The target was superoxide dismutase from Thiobacillus.

Target sequence: MNALKMAWTAPPTRQTMETGMSAGECGICTSTIEAMRFPYELPPLPYGPDALRPLISGNTIRFHHREHHQRYIDGLNRGIDDTEFGAMPLRAVIRATAGKPETAVIFNNAAQAWNHAFYWDSLTPQGGGLPPPALRKMIDASFGSVDACLRQLAHAAIAQFGTGWVWLARDDKKIRVVRTCGADNPLTRELTPLLAIDLWEHAYYLDYQNRLEDHVSGVIGRLVNWDFAAKNLV

Starting nanobody (VHH) sequence: EVQLVESGGGLVQPGGSLRLSCAASDYTFSSLAAGWYRQAPGKGREFVAAIFSSGITFYADSVKGRFTISRDNSKNTVYLQMNSLRAEDTAVYYCAASRFLFFVYDYWGQGTQVTVSS

The predicted pose of the binder on its target:
Amino acid sequence: MNALKMAWTAPPTRQTMETGMSAGECGICTSTIEAMRFPYELPPLPYGPDALRPLISGNTIRFHHREHHQRYIDGLNRGIDDTEFGAMPLRAVIRATAGKPETAVIFNNAAQAWNHAFYWDSLTPQGGGLPPPALRKMIDASFGSVDACLRQLAHAAIAQFGTGWVWLARDDKKIRVVRTCGADNPLTRELTPLLAIDLWEHAYYLDYQNRLEDHVSGVIGRLVNWDFAAKNLV
Amino acid sequence: EVQLVESGGGLVQPGGSLRLSCAASDYTFSSLAAGWYRQAPGKGREFVAAIFSSGITFYADSVKGRFTISRDNSKNTVYLQMNSLRAEDTAVYYCAASRFLFFVYDYWGQGTQVTVSS
């Protein structure tokens, strides 16, 4: 589901469709980075850059997306140009380059390009609240309650030393809180990512300076896209 | 451990103002985020306003522009200034505090009644 388009309701006429295809936004169905190959383009945000206010400012979103995410996309393209990685799915590039000094630059850019695309989908303007029933059942089984899950996620995020990410991830029939350093992500550990929270300073510093707790609290409480997380269970 | 006591509620006419206070028993309160919630009869508890330990504020749409949350850490107190009050603002108002607002509520007050009627 999350790897492919969600249909818009009434497609335009063939001529209007051609005009609407002038940018990669027909890729609304294929704008996911999962469907891309070299050369990669910056995936569009799933919402407007001001849509996450007041918890994440429009300035933060614009710089984070257009500068930081774009830089990782550019670095990925430079690293895989004229290589076998150009024809591979991005997840395969990440797994193939992980843990190898000779491909560390490719790994860092590939993983961060993927992580940020996943992060944008992990957020929604009217998020938070309770997970859908199927996901809630697994959370209850893994943590005892949704509240216990959210508390562990928040504490893990605050305990992160240095740059990185905190995740909800599926490990077979259980859900776990996972922290990763730098560019790393759960794909390198054969886990299924469900949600990501960016703990790099560029994610929050314009809004919260050194107060990571405020960033984490706002994201978990009001921005988490539980529907996206539930779709990732498969 | 941290106890929260609300005060300042009462009866007020439409268009009037009230200032609610939430006093905390523990000076570590300054490191916590705080918020106000309200519950009208027969309804669920709804979010009103929050203030992070950093001082950044957040408001429900229904009160934005009319209510102002603030804090005085030297007095371990959070305030809710309520202006341009309407009948639909009638509720019991609760103070809450937590390290992580919106999903983890470590401490709650007993509530203070606000009644807006002519």
């Amino acid at each position: 589901m999350n790897a492919l388009k969600m249909a818009w309701t009434a497609p335009p006429t063939r001529q209007t469709m051609e005009t609407g295809m002038s940018a990669g936004e027909c890729g609304i169905c294929t704008s996911t980075i999962e469907a891309m190959r070299f050369p990669y383009e910056l995936p569009p945000l799933p919402y407007g850059p001001d849509a996450l206010r007041p918890l994440i400012s429009g300035n933060t979103i614009r710089f984070h997306h257009r500068e930081h995410h774009q830089r990782y996309i550019d670095g990925l393209n430079r690293g895989i140009d004229d290589t076998e990685f150009g024809a591979m799915p991005l997840r395969a590039v990440i797994r193939a380059t992980a843990g190898k000094p000779e491909t560390a630059v490719i790994f860092n850019n590939a993983a961060q390009a993927w992580n940020h695309a996943f992060y944008w989908d992990s957020l929604t303007p009217q998020g938070g609240g309770l997970p859908p029933p199927a996901l809630r059942k697994m959370i209850d089984a893994s943590f005892g309650s949704v509240d216990a899950c959210l508390r562990q996620l928040a504490h893990a995020a605050i305990a992160q030393f240095g740059t990185g990410w905190v995740w909800l991830a599926r490990d077979d029939k259980k859900i776990r809180v996972v922290r990763t350093c730098g560019a790393d992500n759960p794909l390198t550990r054969e886990l299924t990512p469900l949600l990501a929270i960016d703990l790099w300073e560029h994610a929050y510093y314009l809004d919260y300076q050194n107060r990571l707790e405020d960033h984490v609290s706002g994201v978990i409480g009001r921005l988490v896209n539980w529907d996206f997380a539930a779709k990732n269970l498969v | 451990e941290v106890q929260l006591v609300e005060s300042g509620g009462g009866l007020v006419q439409p268009g009037g103002s009230l200032r609610l206070s939430c006093a905390a028993s523990d000076y570590t309160f300054s490191s916590l985020a705080a918020g106000w919630y309200r519950q009208a009869p027969g309804k669920g508890r709804e979010f009103v306003a929050a203030i992070f330990s950093s001082g950044i504020t957040f408001y429900a749409d229904s009160v934005k522009g009319r209510f102002t949350i603030s804090r005085d850490n030297s007095k371990n107190t959070v305030y809710l200034q309520m202006n341009s009050l309407r009948a639909e603002d009638t509720a019991v108002y609760y103070c809450a505090a937590s390290r992580f607002l919106f999903f983890v509520y470590d401490y709650w007050g007993q509530g203070t009644q606000v009644t807006v009627s002519s």

All structures and binding outcomes here were computed, with no measured affinities behind them.

The first candidate, F52->L/F102->L (numbered sequentially along the chain), was a poorer predicted binder than the starting design, which remained the incumbent. F52 in CDR2 had rested against target L55, Y208, D214 and S217, and F102 in CDR3 against target G221 and R222. Leucine may have covered these surfaces less well than a flat ring, but the candidate could not be placed reliably enough to tell.

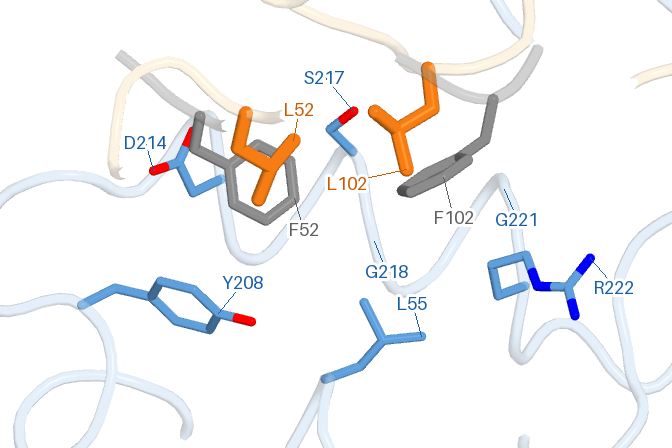
F52->L/F102->L with target L55, Y208, D214, G221 and R222; old side chains are gray, new ones orange and target residues blue. Dashes in these pictures mark polar contacts in a single prediction; the text follows the consensus of the predictions, so the two can differ.

With F100->L/F102->L, computed binding went down. The incumbent's F100, in CDR3, lay against the target's helical residues A154, H155, I158 and E213. Both mutations kept hydrophobic character while removing a ring, and without a dependable pose the loss could not be assigned to either.

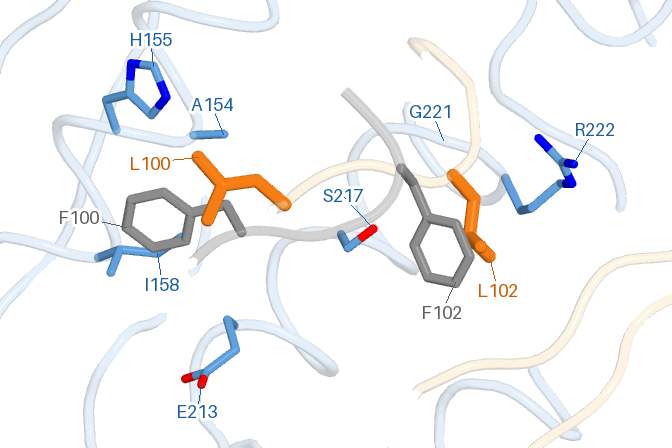
F100->L/F102->L with target A154, H155, I158, E213, G221 and R222.

S31->R/V104->L was predicted to be neutral and was not kept. S31 in CDR1 had made no consistent contact, while V104 in CDR3 had touched target R151. The binding geometry was uncertain, so it was unclear whether the added charge or the longer aliphatic side chain found a partner.

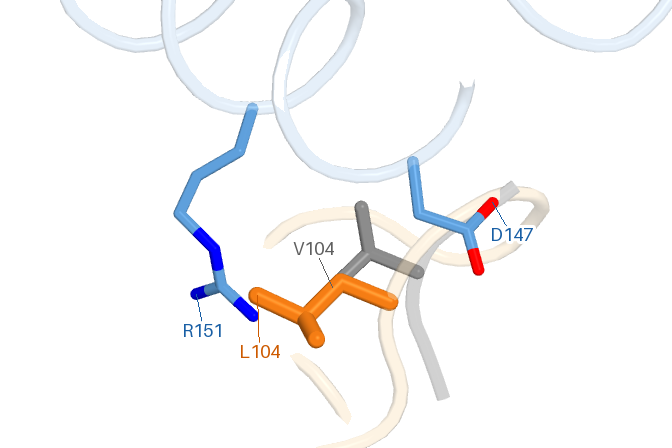
V104->L with target D147 and R151.

Predicted affinity decreased with F102->Y/V104->F. This added a hydroxyl to the ring that had met target G221 and R222, and put a bulky aromatic where valine had met target R151. A poorly accommodated hydroxyl or crowding was conceivable, though no trustworthy model showed either.

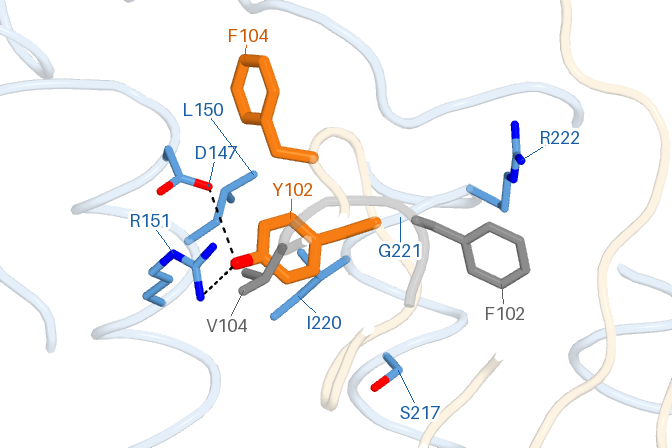
F102->Y/V104->F with target D147, R151, G221 and R222.

F52->L/F58->L was predicted to be deleterious. Both CDR2 rings had contacted the target's loop residue L55, with F58 also reaching target P54. Shrinking them together may have left that hydrophobic patch poorly covered, but the leucines' contacts could not be established.

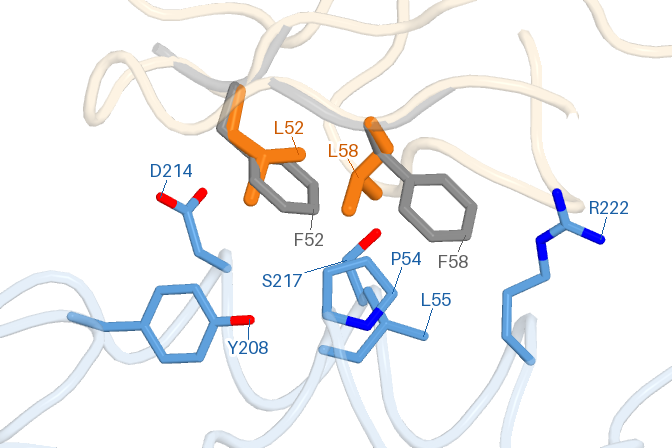
F52->L/F58->L, laid onto the incumbent's pose, with target P54, L55, Y208 and D214.

The S54->M/L101->N candidate was a poorer predicted binder. Binder S54 had sat against target R211 and hydrogen-bonded to target D214, and methionine has no hydroxyl to offer such polar neighbors. Binder L101 had bonded to target S217 through the backbone, an interaction asparagine could in principle retain. No settled pose emerged to separate the two effects.

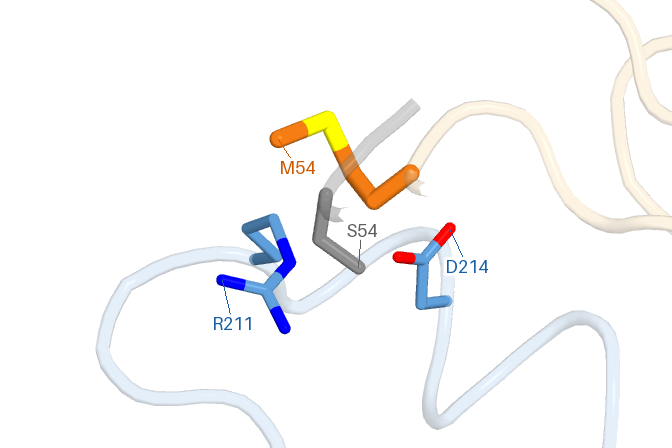
S54->M with target R211 and D214.

S54->Y/F103->W was predicted to be damaging. In the incumbent, CDR3's F103 occupied a nonpolar patch formed by target L150, A154, I220 and G221. Tryptophan may have been too large there, or tyrosine too long to replace serine beside target D214; the candidate's placement was too uncertain to decide.

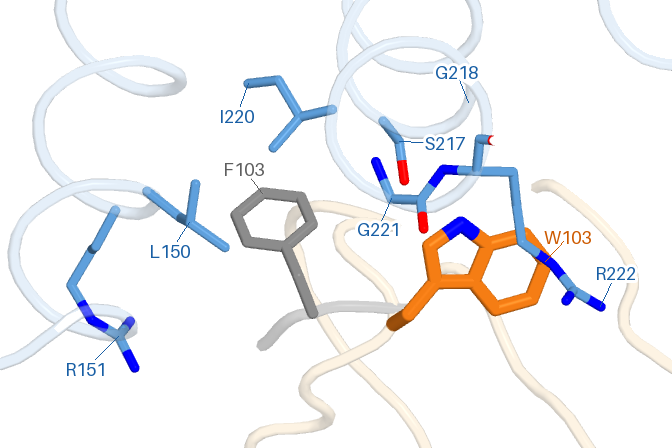
F103->W, superposed on the incumbent's pose, with target L150, R151, I220 and G221.

For F52->K/F100->L, computed binding went down. Lysine might have paired with target D214, but it also brought a charge to where the ring had met target L55 and Y208. Meanwhile, the side chain facing target A154 and I158 became smaller. Neither new residue could be located with confidence.

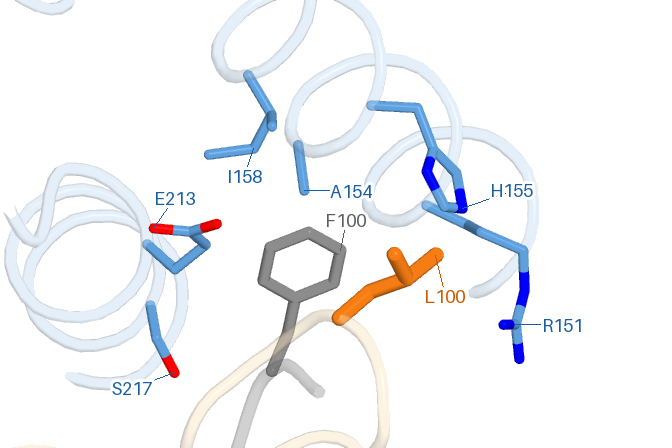
F100->L, laid onto the incumbent's pose, with target A154, H155, I158 and E213.

Combining F52->L/L101->N decreased predicted affinity. The pair removed the CDR2 ring beside target Y208 and made a CDR3 side chain near target S217 polar. Lost hydrophobic burial was a plausible cause, although no reliable geometry supported it and neither mutation was tested alone.

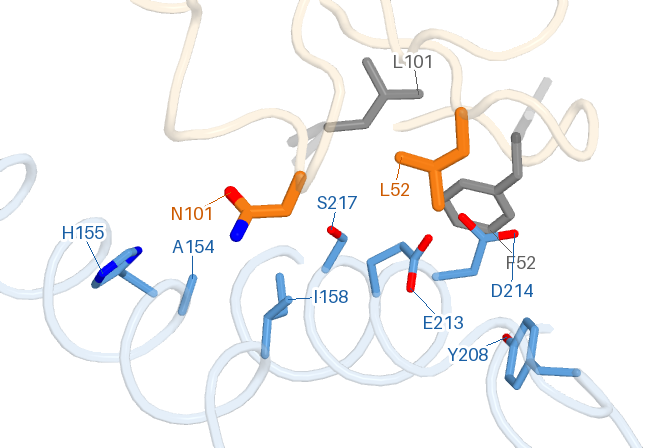
F52->L/L101->N with target A154, Y208, D214 and S217.

F52->Y/F100->L gave a poorer predicted binder. Tyrosine preserved the ring that had contacted target L55, Y208, D214 and S217, so an aromatic at binder position 52 was not sufficient in this pairing. Its hydroxyl may have fitted badly, but the new contacts remained unresolved.

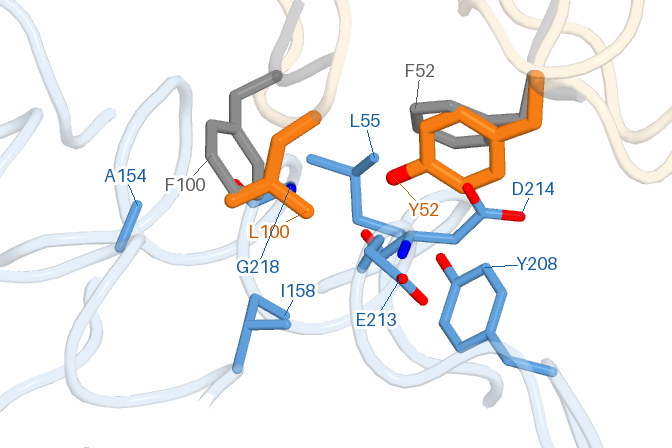
F52->Y/F100->L, superposed on the incumbent's pose, with target L55, A154, I158, Y208 and D214.

With F58->L/F100->L, computed binding went up sharply, and this candidate became the incumbent. L58 kept the contact with target L55 but gave up target P54, which binder I56 picked up. L100 retained target I158 and E213, left A154 and H155, and reached S217. Binder F103 gained a contact with target S217 and a backbone hydrogen bond to target R151.

The gain came despite the loss of binder S54's hydrogen bond to target D214, and of the salt bridges from binder R99 to target E213 and binder D106 to target R151. The smaller side chains may have let the loops seat more snugly. Neither leucine could be credited alone. Each had appeared in poorer candidates, always alongside a mutation of F52 or F102, which suggested that those rings were harder to replace.

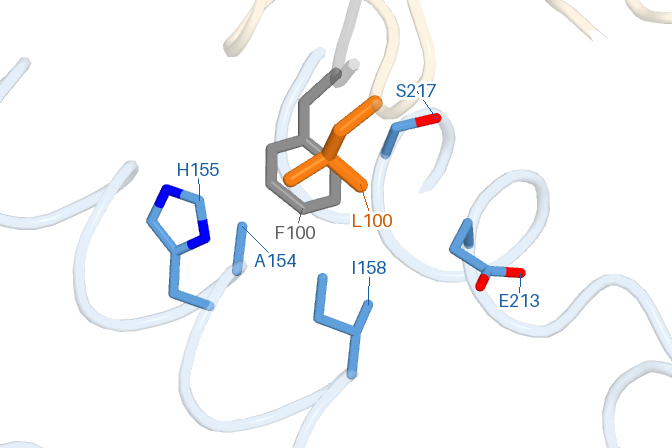
F100->L with target A154, H155, I158, E213 and S217.

On this new incumbent, F102->L/V104->L was predicted to be strongly deleterious. F102 had still lain against target G221 and R222, whereas V104 had only grazed target R151 and H155. The candidate had no well-defined pose. Loss of the ring was the likelier cause, since glycine leaves helix backbone exposed for a flat side chain to cover, and V104->L had been tolerated in an earlier pair.

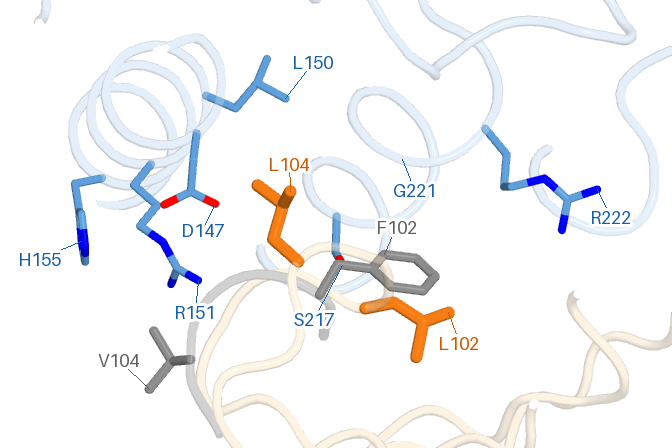
F102->L/V104->L with target R151, H155, G221 and R222.

S53->K/F103->N was a far poorer predicted binder. In the incumbent, CDR2's S53 hydrogen-bonded to target R211, while F103 contacted target L150, R151, A154, S217 and I220. Lysine risked repulsion from the arginine, and asparagine offered little to a largely nonpolar patch. Either could have accounted for the drop, but no credible arrangement of the complex was obtained.

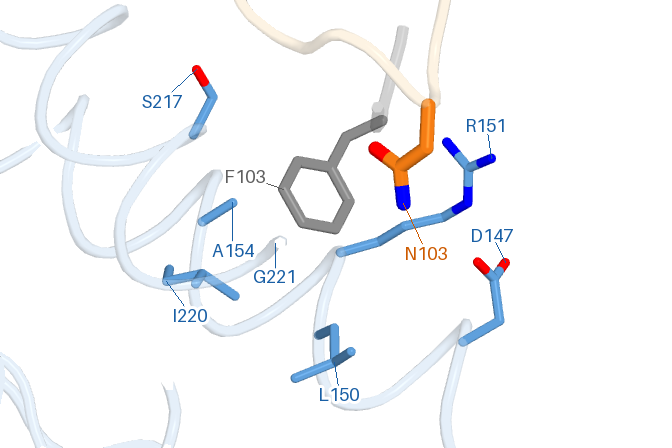
F103->N, laid onto the incumbent's pose, with target L150, R151, A154, S217 and I220.

Predicted affinity decreased steeply with F102->W/F103->L. The side chain over target G221 and R222 grew, while its neighbor against target L150, A154 and I220 shrank. Both stayed hydrophobic, which suggested that shape mattered in this part of CDR3, although their new positions could not be determined.

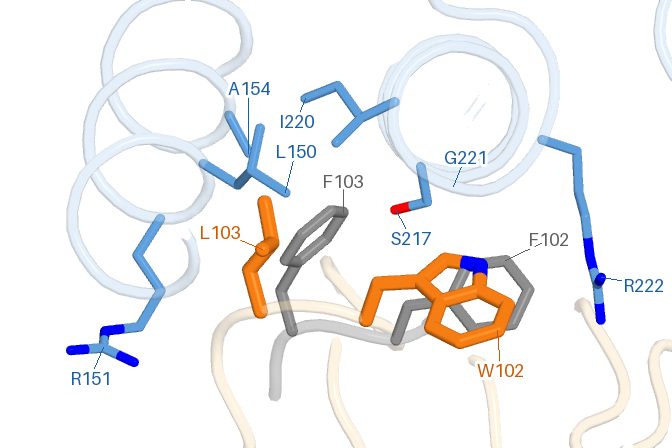
F102->W/F103->L with target L150, A154, I220, G221 and R222.

S31->R/V104->L, now on the L58/L100 background, was predicted to be beneficial and was carried forward. Where valine had only brushed target R151 and H155, L104 lay against target D147 and R151, plausibly using its extra reach to meet their aliphatic portions. R31 had no stable partner, whereas serine had lightly touched target R211. The contacts thus pointed toward L104, but no candidate isolated it.

The pose also shifted. Binder F52 gained target G218, binder S53 hydrogen-bonded to target D214, and binder S54 met target Y208, while binder L100 left target I158, E213 and S217. Because the same pair had been neutral in the starting design, its predicted benefit appeared to depend on the leucines already in place.

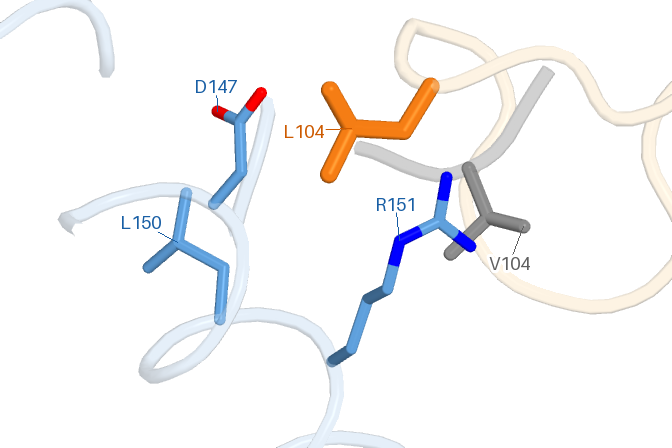
V104->L, with the old binder laid onto the new pose, alongside target D147, L150 and R151.

The best design overall was therefore S31->R/F58->L/F100->L/V104->L. It was a far better predicted binder than the start, with an interface modelled at moderate confidence.

Final sequence: EVQLVESGGGLVQPGGSLRLSCAASDYTFSRLAAGWYRQAPGKGREFVAAIFSSGITLYADSVKGRFTISRDNSKNTVYLQMNSLRAEDTAVYYCAASRLLFFLYDYWGQGTQVTVSS

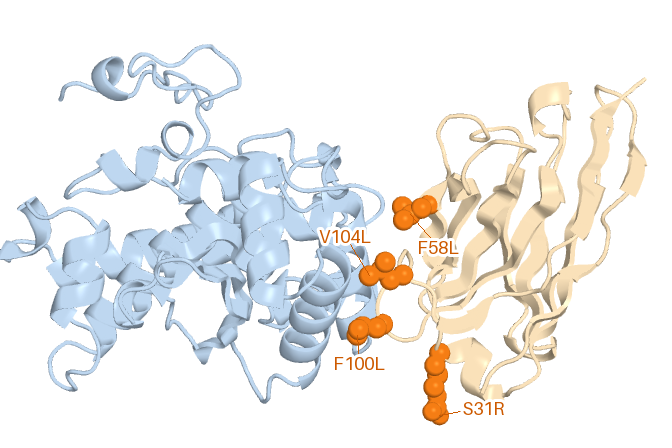
The whole final complex, with the target pale blue, the binder pale orange and the side chains that differ from the start as orange spheres.

The predictions favored a hydrophobic CDR3 laid along the target's helices. In the final model, binder L101 and F103 shared the patch around target L150 and I220, while binder F102 covered target G221 and R222 and made a backbone hydrogen bond to target S217. Leucine suited binder position 100, against target R151, A154 and H155, and position 104, against target D147 and R151. Binder D106 again formed a salt bridge with target R151, though the large earlier gain had come without it.

In CDR2, the favored arrangement was phenylalanine at 52 against target L55, D214 and G218, small hydrogen-bonding serines at 53 and 54 facing target D214, and aliphatic residues at 56 and 58 over the target's P54 and L55 loop.

The predictions argued against replacing binder F52, F102 or F103, even with other aromatics, and against lysine at 53, bulky residues at 54, asparagine at 101 or phenylalanine at 104. All of these cautions rested on paired mutations, and a pair's computed effect could change with the rest of the interface.